# A nanobody against a betaproteobacterial activator protein

The target is an activator protein from Betaproteobacteria, or possibly one domain of it. The site considered here is formed mostly by beta strands, with a short stretch of loop.

Target sequence: MPFTASGPATVSKAGIPIGCTVVFTGTIDGAGKLLITSASFSGSALCKVIKANASVTSPWSGQVDSPIQLTLDNVSVNVSAPFVGGQCGPSKVTAQIRESDGETIIGLNSITLSGGCSMTGALTTSPYMHISP

Starting nanobody: QVQLQESGGGLEQPGGSLRLSCATSGVIFNNNIVGWYRQAPGKQRELVATFNTYGIPNYADFVEGRFTISRDNAKNTVYLQMNGLRPEDTAVYYCHATVWSRRENGFFRYWGQGTQVTVSS

Here is the predicted structure of the unmutated complex.
């Protein structure tokens, strides 16, 4: 089943934060297995230097582990900026997922990627996903 | 308890200006995400402008420099200055906050009741 997840996020590399609107695109199955096949960063001009390495052939994979936890693997982005740029990840990270007020929210709470990187954000899925048992 | 209350909406002509205010309680702006979303009839709610957890503003592409988000920490108030209004800006504007809860181990998203902005052609 196709889905998107979108919302505000901050990508930090070497202590320098970049605030963006993020959209993840992918699929989820009935067992809570996710494949994120693209991620885009928009908003300020600095967001254009962030490119996700997610693709159909090299997706970020995920598993809903519980009604509140999502594990994502192969998470990676490249920051194409002089002096402070470089590769973030690939890394396995733990995110939150939950249903709240008719929305399904993926929460990234300072998730750490290799390369001196982190992400913080709150993304709403479309469509709504019922994740409670 | 988190409470968000918007004000400042109304009817405006194209090219006009409005300033939206969001009075907040129970939200510490630092380390949380606060800002503005909008929803036009029959459309999904979309991000307009937010402050991230570092207090850095982020704007949707359609803002095109016309709107400015600001905040007054002493008054617990978030503002959206809207200039160069267009008919496509017609929507209900919602204040939002995403708040980290250590007890619940996650982010919680809160919404105000909304304030209508109408830009007539």
């Amino acid at each position: 089943m196709p889905f998107t997840a979108s919302g505000p996020a901050t990508v930090s590399k070497a202590g320098i934060p970049i605030g963006c609107t993020v959209v993840f695109t992918g699929t989820i199955d009935g067992a809570g297995k996710l494949l994120i096949t693209s991620a885009s960063f928009s908003g300020s001009a600095l967001c254009k230097v962030i490119k996700a390495n997610a693709s159909v052939t090299s997706p970020w994979s995920g598993q809903v582990d519980s009604p509140i936890q999502l594990t994502l693997d192969n998470v990676s982005v490249n920051v194409s900026a002089p002096f402070v740029g470089g590769q973030c990840g690939p890394s396995k990270v733990t995110a939150q997922i939950r249903e709240s007020d008719g929305e399904t929210i993926i929460g990234l709470n300072s998730i750490t990627l290799s390369g001196g990187c982190s992400m913080t954000g709150a993304l709403t899925t479309s469509p709504y996903m019922h994740i409670s048992p | 308890q988190v409470q968000l209350q918007e004000s400042g909406g109304g009817l405006e002509q194209p090219g006009g200006s409005l300033r939206l205010s969001c009075a907040t309680s129970g939200v510490i702006f630092n380390n949380n995400i606060v800002g503005w979303y909008r929803q036009a009839p029959g459309k999904q709610r979309e991000l307009v402008a937010t402050f991230n957890t570092y207090g850095i503003p982020n704007y949707a592409d359609f803002v095109e420099g016309r709107f400015t988000i600001s905040r007054d920490n002493a008054k617990n108030t978030v503002y959206l200055q809207m200039n160069g209004l267009r008919p496509e800006d017609t929507a209900v504007y919602y204040c939002h906050a995403t708040v980290w809860s250590r007890r619940e181990n996650g982010f919680f998203r809160y919404w105000g009741q909304g304030t209508q902005v109408t830009v007539s052609s």

Numbering runs sequentially along each chain rather than following an antibody scheme. Every structure and binding outcome here is computed, not measured. Each step alters the incumbent, the best design so far.

## Across CDR2 and CDR3

Step 1 changes the binder's asparagine 58 to threonine, in CDR2. The starting design has no reliable pose, so Asn58 has no known partners. Per the model, binding moves downward. The variant's pose is also uncertain, leaving the loss unexplained.

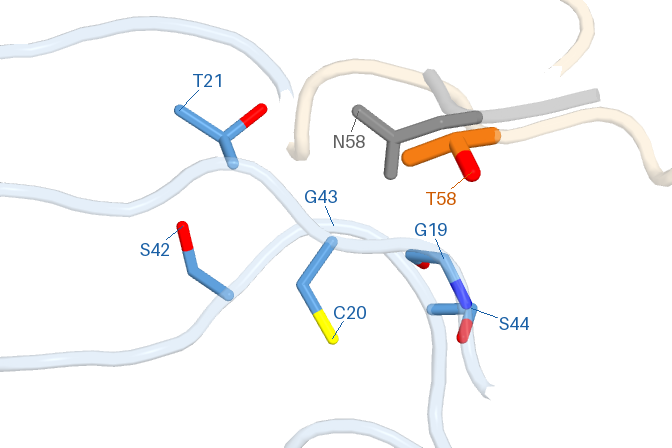
Asparagine 58 to threonine, with the old side chain gray, the new one orange, and target residues including Gly19, Cys20 and Thr21 blue. Dashes in these pictures mark polar contacts in a single prediction; the text follows the consensus of the predictions, so the two can differ.

Step 2 changes threonine 50 to methionine, another CDR2 residue whose contacts are unknown. The predicted outcome is a loss. Methionine is longer and cannot offer a hydroxyl, but without a settled pose we cannot say whether either matters.

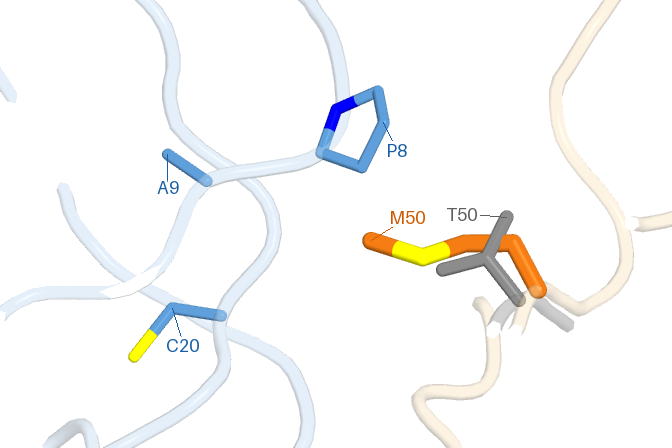
Threonine 50 to methionine, with target Pro8, Ala9 and Cys20.

Step 3 changes tryptophan 100 to serine in CDR3, again with no contacts to go on. The variant is predicted to engage the target less strongly than the incumbent. Its placement stays uncertain, though losing a broad aromatic surface is a plausible cost.

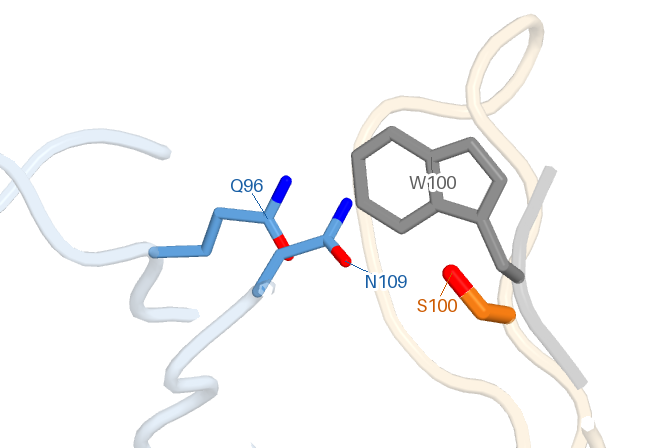
Tryptophan 100 to serine, with target Gln96 and Asn109.

Step 4 changes tyrosine 54 to glutamine in CDR2, and threonine 98 to proline and arginine 109 to leucine in CDR3. None has established contacts. Predicted binding worsens. No dependable pose emerges, and the blame cannot be divided among the three.

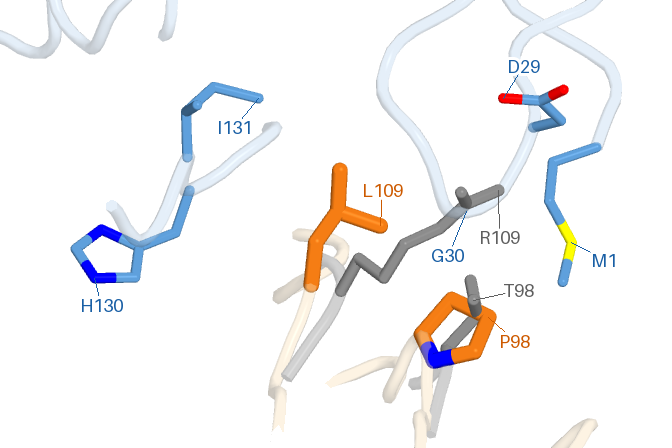
Arginine 109 to leucine and threonine 98 to proline, with the old binder laid onto the new pose and target Met1, Asp29, Gly30, His130 and Ile131 drawn.

Step 5 changes arginine 102 to serine, a CDR3 position also lacking known partners. The computation suggests better binding, and this design becomes the incumbent. The binder now has a pose we can read, yet Ser102 makes no lasting contact. Removing a long, charged side chain may help indirectly, by letting the loop settle.

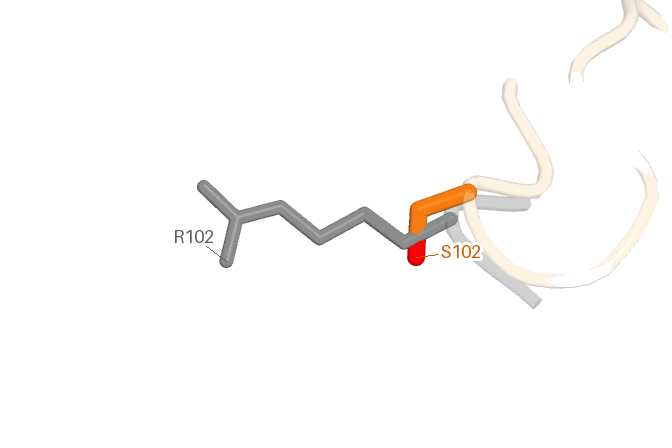
Arginine 102 to serine, with no target residue close enough to draw.

## The CDR2 loop

Step 6 changes tyrosine 54 to arginine. The tyrosine rests against the target's Thr10 and Pro17. The change weakens predicted binding sharply. The pose becomes unreliable again, perhaps because a flexible, charged chain is a poor substitute for a ring on this uncharged patch.

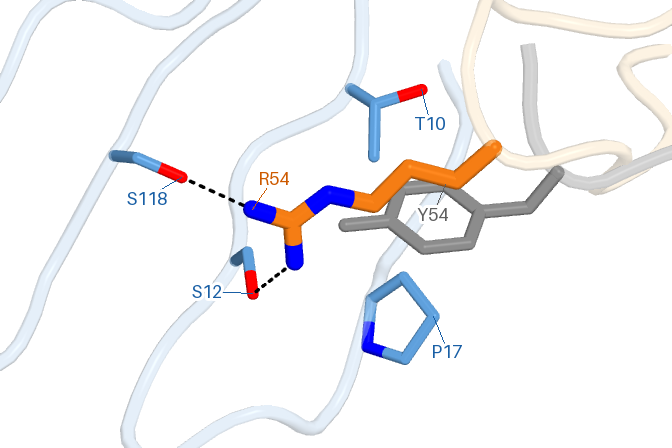
Tyrosine 54 to arginine, with target Thr10, Ser12, Pro17 and Ser118.

Step 7 changes the same tyrosine 54 to phenylalanine, keeping the ring that lies on Thr10 and Pro17 but removing its hydroxyl. Modelled binding moves downward, though less steeply. Again no pose can be trusted. A ring alone is evidently insufficient in this design, but the contacts do not reveal what the hydroxyl adds.

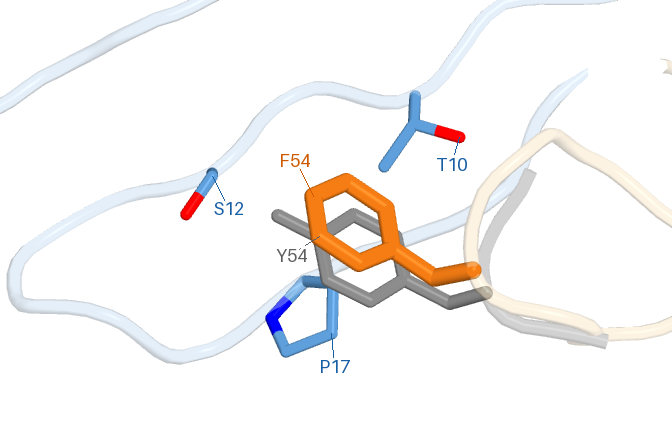
Tyrosine 54 to phenylalanine, with target Thr10, Ser12 and Pro17.

Step 8 changes threonine 53 to tyrosine. The threonine only grazes the target's Thr10 and Thr120. The predicted outcome is a large loss. The binder no longer docks reliably, which suggests there is too little room here for an aromatic side chain.

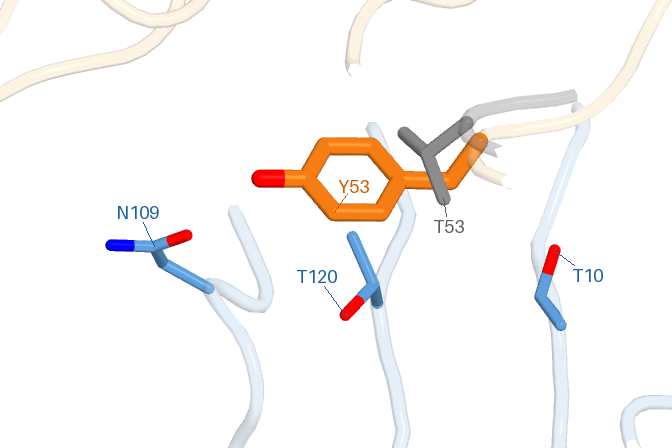
Threonine 53 to tyrosine, with target Thr10, Asn109 and Thr120.

Step 9 changes isoleucine 28 to threonine in CDR1, along with isoleucine 56 to valine and proline 57 to isoleucine in CDR2. Only Ile56 has a steady partner, the target's Pro17. The variant is predicted to engage the target more strongly, and all three changes carry forward.

Val56 lies against both Pro17 and Gly19, Ile57 brushes Gly19 and Ser44, and Thr28 makes no steady contact. The binder's Asn52 trades a hydrogen bond with Thr10 for one to the Ala9 backbone, while its Thr53 gains one to Thr10. Tyr54 stops packing on Thr10 and Pro17. CDR2 appears to have reseated, although no single change can take the credit.

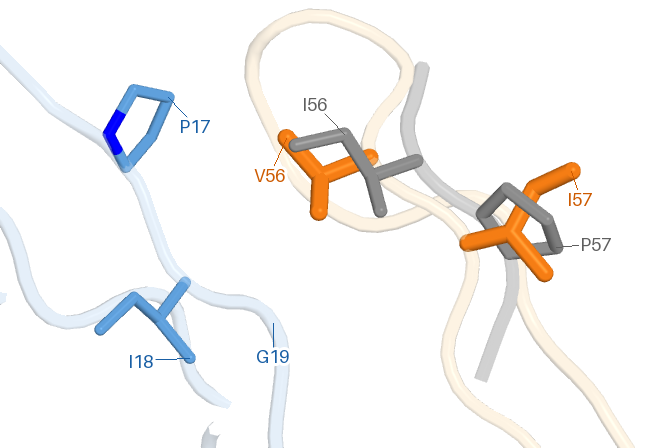
Isoleucine 56 to valine and proline 57 to isoleucine, with target Pro17, Ile18 and Gly19.

## The CDR3 base and CDR2 tip

Step 10 changes threonine 98 to serine at the base of CDR3, where the threonine lightly touches the target's Ala122. Predicted binding improves, and the serine is kept. It makes the same faint contact, so the interface does not explain the gain.

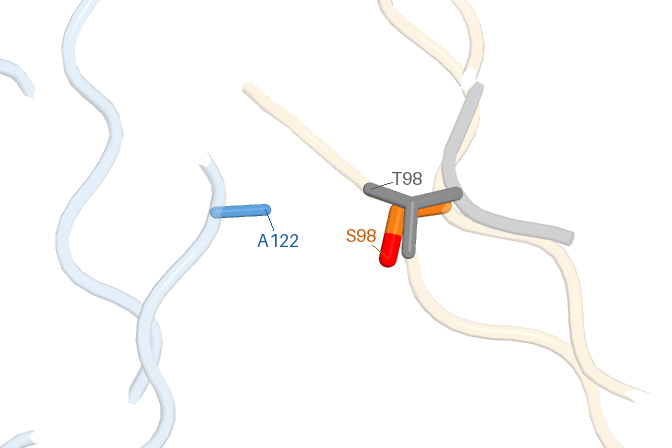
Threonine 98 to serine, with target Ala122.

Step 11 changes tyrosine 54 to glycine. By now the tyrosine only skims the target's Thr10 and Ser110. The computation suggests much better binding, giving a new incumbent. Gly54 has no steady contact. Elsewhere, the binder's Arg109 gives up hydrogen bonds to Thr124 and the Ala122 backbone and packs against Thr124 instead, while its Trp111 loses a hydrogen bond to Glu103.

Why might glycine help where arginine and phenylalanine do not? Those two retain bulk, and they replace a tyrosine that is still packing on the target. In the reseated loop the ring does little, and glycine may relieve crowding or allow a more comfortable turn.

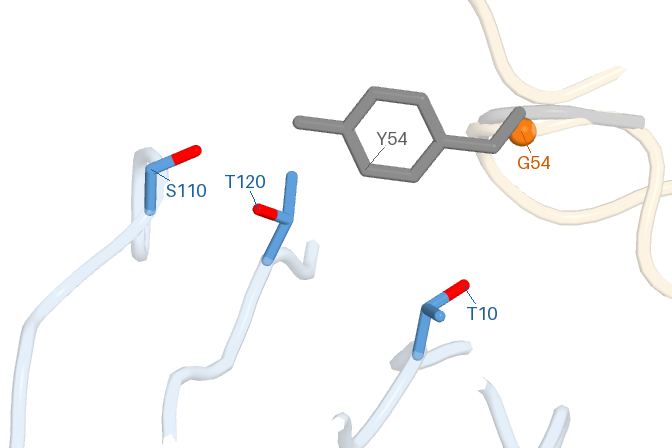
Tyrosine 54 to glycine, with target Thr10, Ser110 and Thr120.

Step 12 changes threonine 53 to serine, isoleucine 57 to proline and serine 98 to leucine. Thr53 hydrogen-bonds to the target's Thr10, through backbone as well as side chain, and packs on Thr120. Ile57 grazes Gly19, and Ser98 grazes Ala122. Together the changes weaken predicted binding.

Ser53 and Pro57 preserve their predecessors' contacts, and Leu98 packs against Pro8 and Ala122. The binder's Asp61 loses its hydrogen bond to the Gly43 backbone, and Arg109 returns from packing on Thr124 to hydrogen-bonding with it. Leucine might wedge the surfaces apart, but its effect is not isolated.

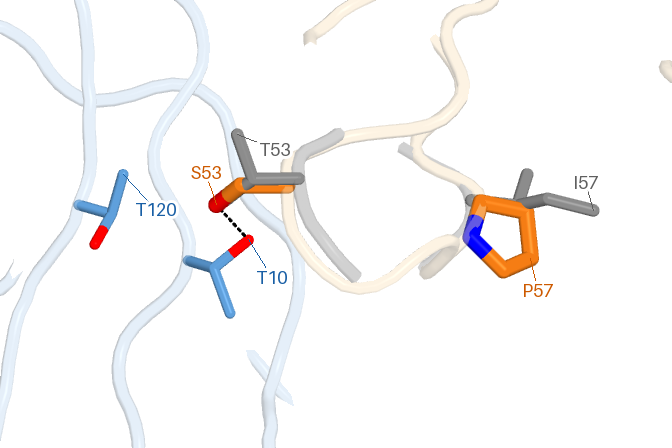
Threonine 53 to serine and isoleucine 57 to proline, with target Thr10 and Thr120.

## Polar side chains in CDR2 and CDR3

Step 13 changes asparagine 52 to aspartate. The asparagine hydrogen-bonds to the target's backbone at Ala9 and Cys20. Per the model, binding moves downward. Asp52 bonds to Thr10 instead, Thr53 loses its bonds to Thr10, and Val56 leaves Gly19. New packing by the binder's Ile33, Thr50 and Asp61 does not compensate. An amide can both donate and accept hydrogen bonds, whereas a carboxylate only accepts, which probably suits this backbone poorly.

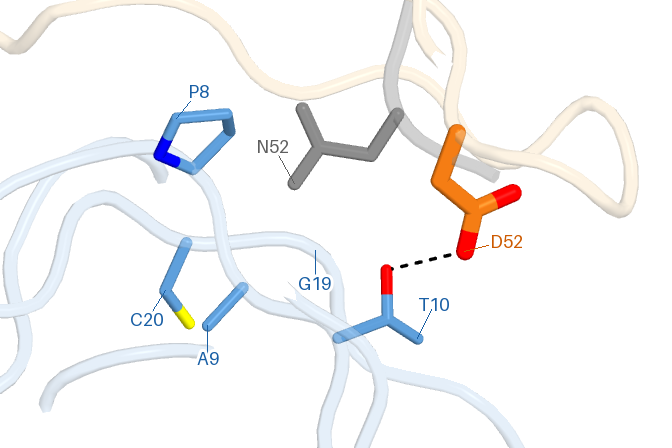
Asparagine 52 to aspartate, with target Pro8, Ala9, Thr10, Gly19 and Cys20.

Step 14 changes serine 101 to aspartate, at a CDR3 position with no steady partner. The predicted outcome is essentially no change, so the incumbent stays. Asp101 also lacks lasting contacts, although Val56 picks up packing on the target's Thr10. The added charge probably faces solvent.

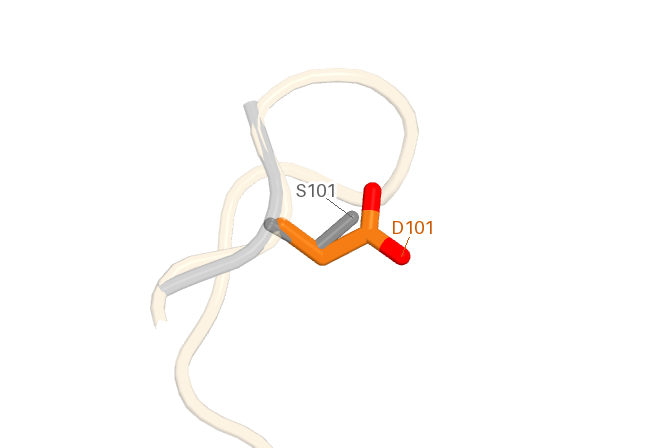
Serine 101 to aspartate, with no target residue close enough to draw.

Step 15 changes arginine 109 to asparagine. The arginine packs against the target's Glu103, Ile105 and Thr124 and forms a salt bridge with Glu103. The variant is predicted to engage the target about as strongly as the incumbent, which is retained. Asn109 still packs on Glu103 and Ile105 and hydrogen-bonds to Thr124, while the binder's Thr53 loses its bonds to Thr10. The salt bridge thus seems replaceable.

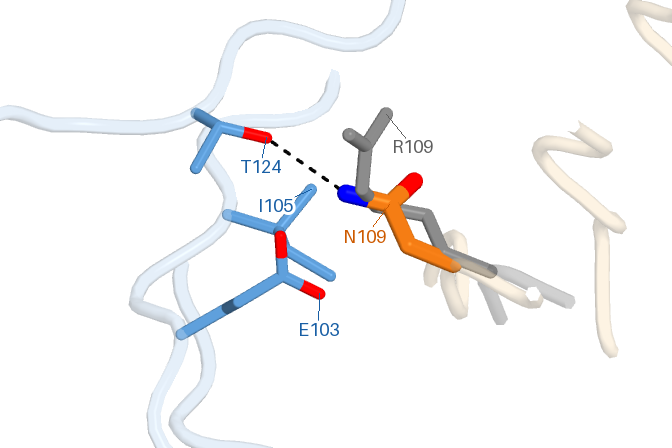
Arginine 109 to asparagine, with target Glu103, Ile105 and Thr124.

## The interface as a whole

The best design comes from step 11 and carries Thr28, Gly54, Val56, Ile57, Ser98 and Ser102. Its interface is modelled with confidence, and its predicted binding is far better than the starting design's.

Final nanobody: QVQLQESGGGLEQPGGSLRLSCATSGVTFNNNIVGWYRQAPGKQRELVATFNTGGVINYADFVEGRFTISRDNAKNTVYLQMNGLRPEDTAVYYCHASVWSSRENGFFRYWGQGTQVTVSS

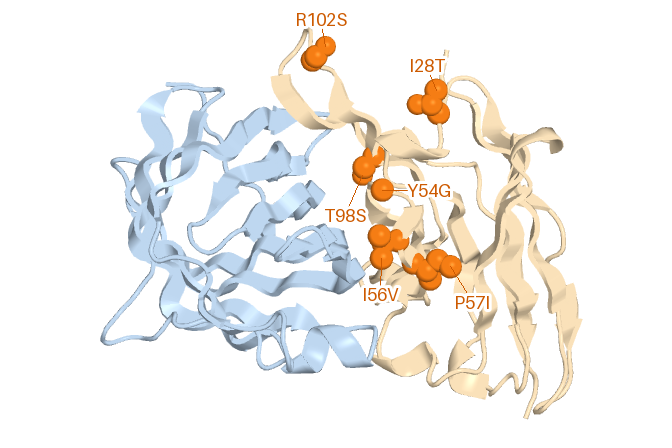
The final complex, with the target pale blue, the binder pale orange, and side chains that differ from the start as orange spheres.

The predictions favor a compact CDR2 that hydrogen-bonds to the target's strands. The binder needs amides at 52, for the backbone of Ala9 and Cys20, and at 58, for Cys20 and Thr21. A small hydroxyl side chain at 53 meets Thr10 and Thr120, and valine at 56 covers Pro17 through Gly19. Around this loop, the binder's Ile33 and Leu47 rest on Pro8, and Asp61 bonds to the Gly43 backbone.

CDR3 supplies the aromatic packing: Trp100 on the target's Gln96 and Asn109, Phe107 on Gly107, Gly121 and Ala122, and Phe108 on Arg98. The two phenylalanines are untested. Binder position 109 accepts either arginine or asparagine beside Glu103 and Ile105.

The predictions also favor small residues where direct contact is slight or absent, with glycine at 54 and serine at 98 and 102. They argue against a large ring at 53, arginine or phenylalanine at 54, aspartate at 52 and, on the weaker evidence of uncertain poses, methionine at 50, threonine at 58 and serine at 100.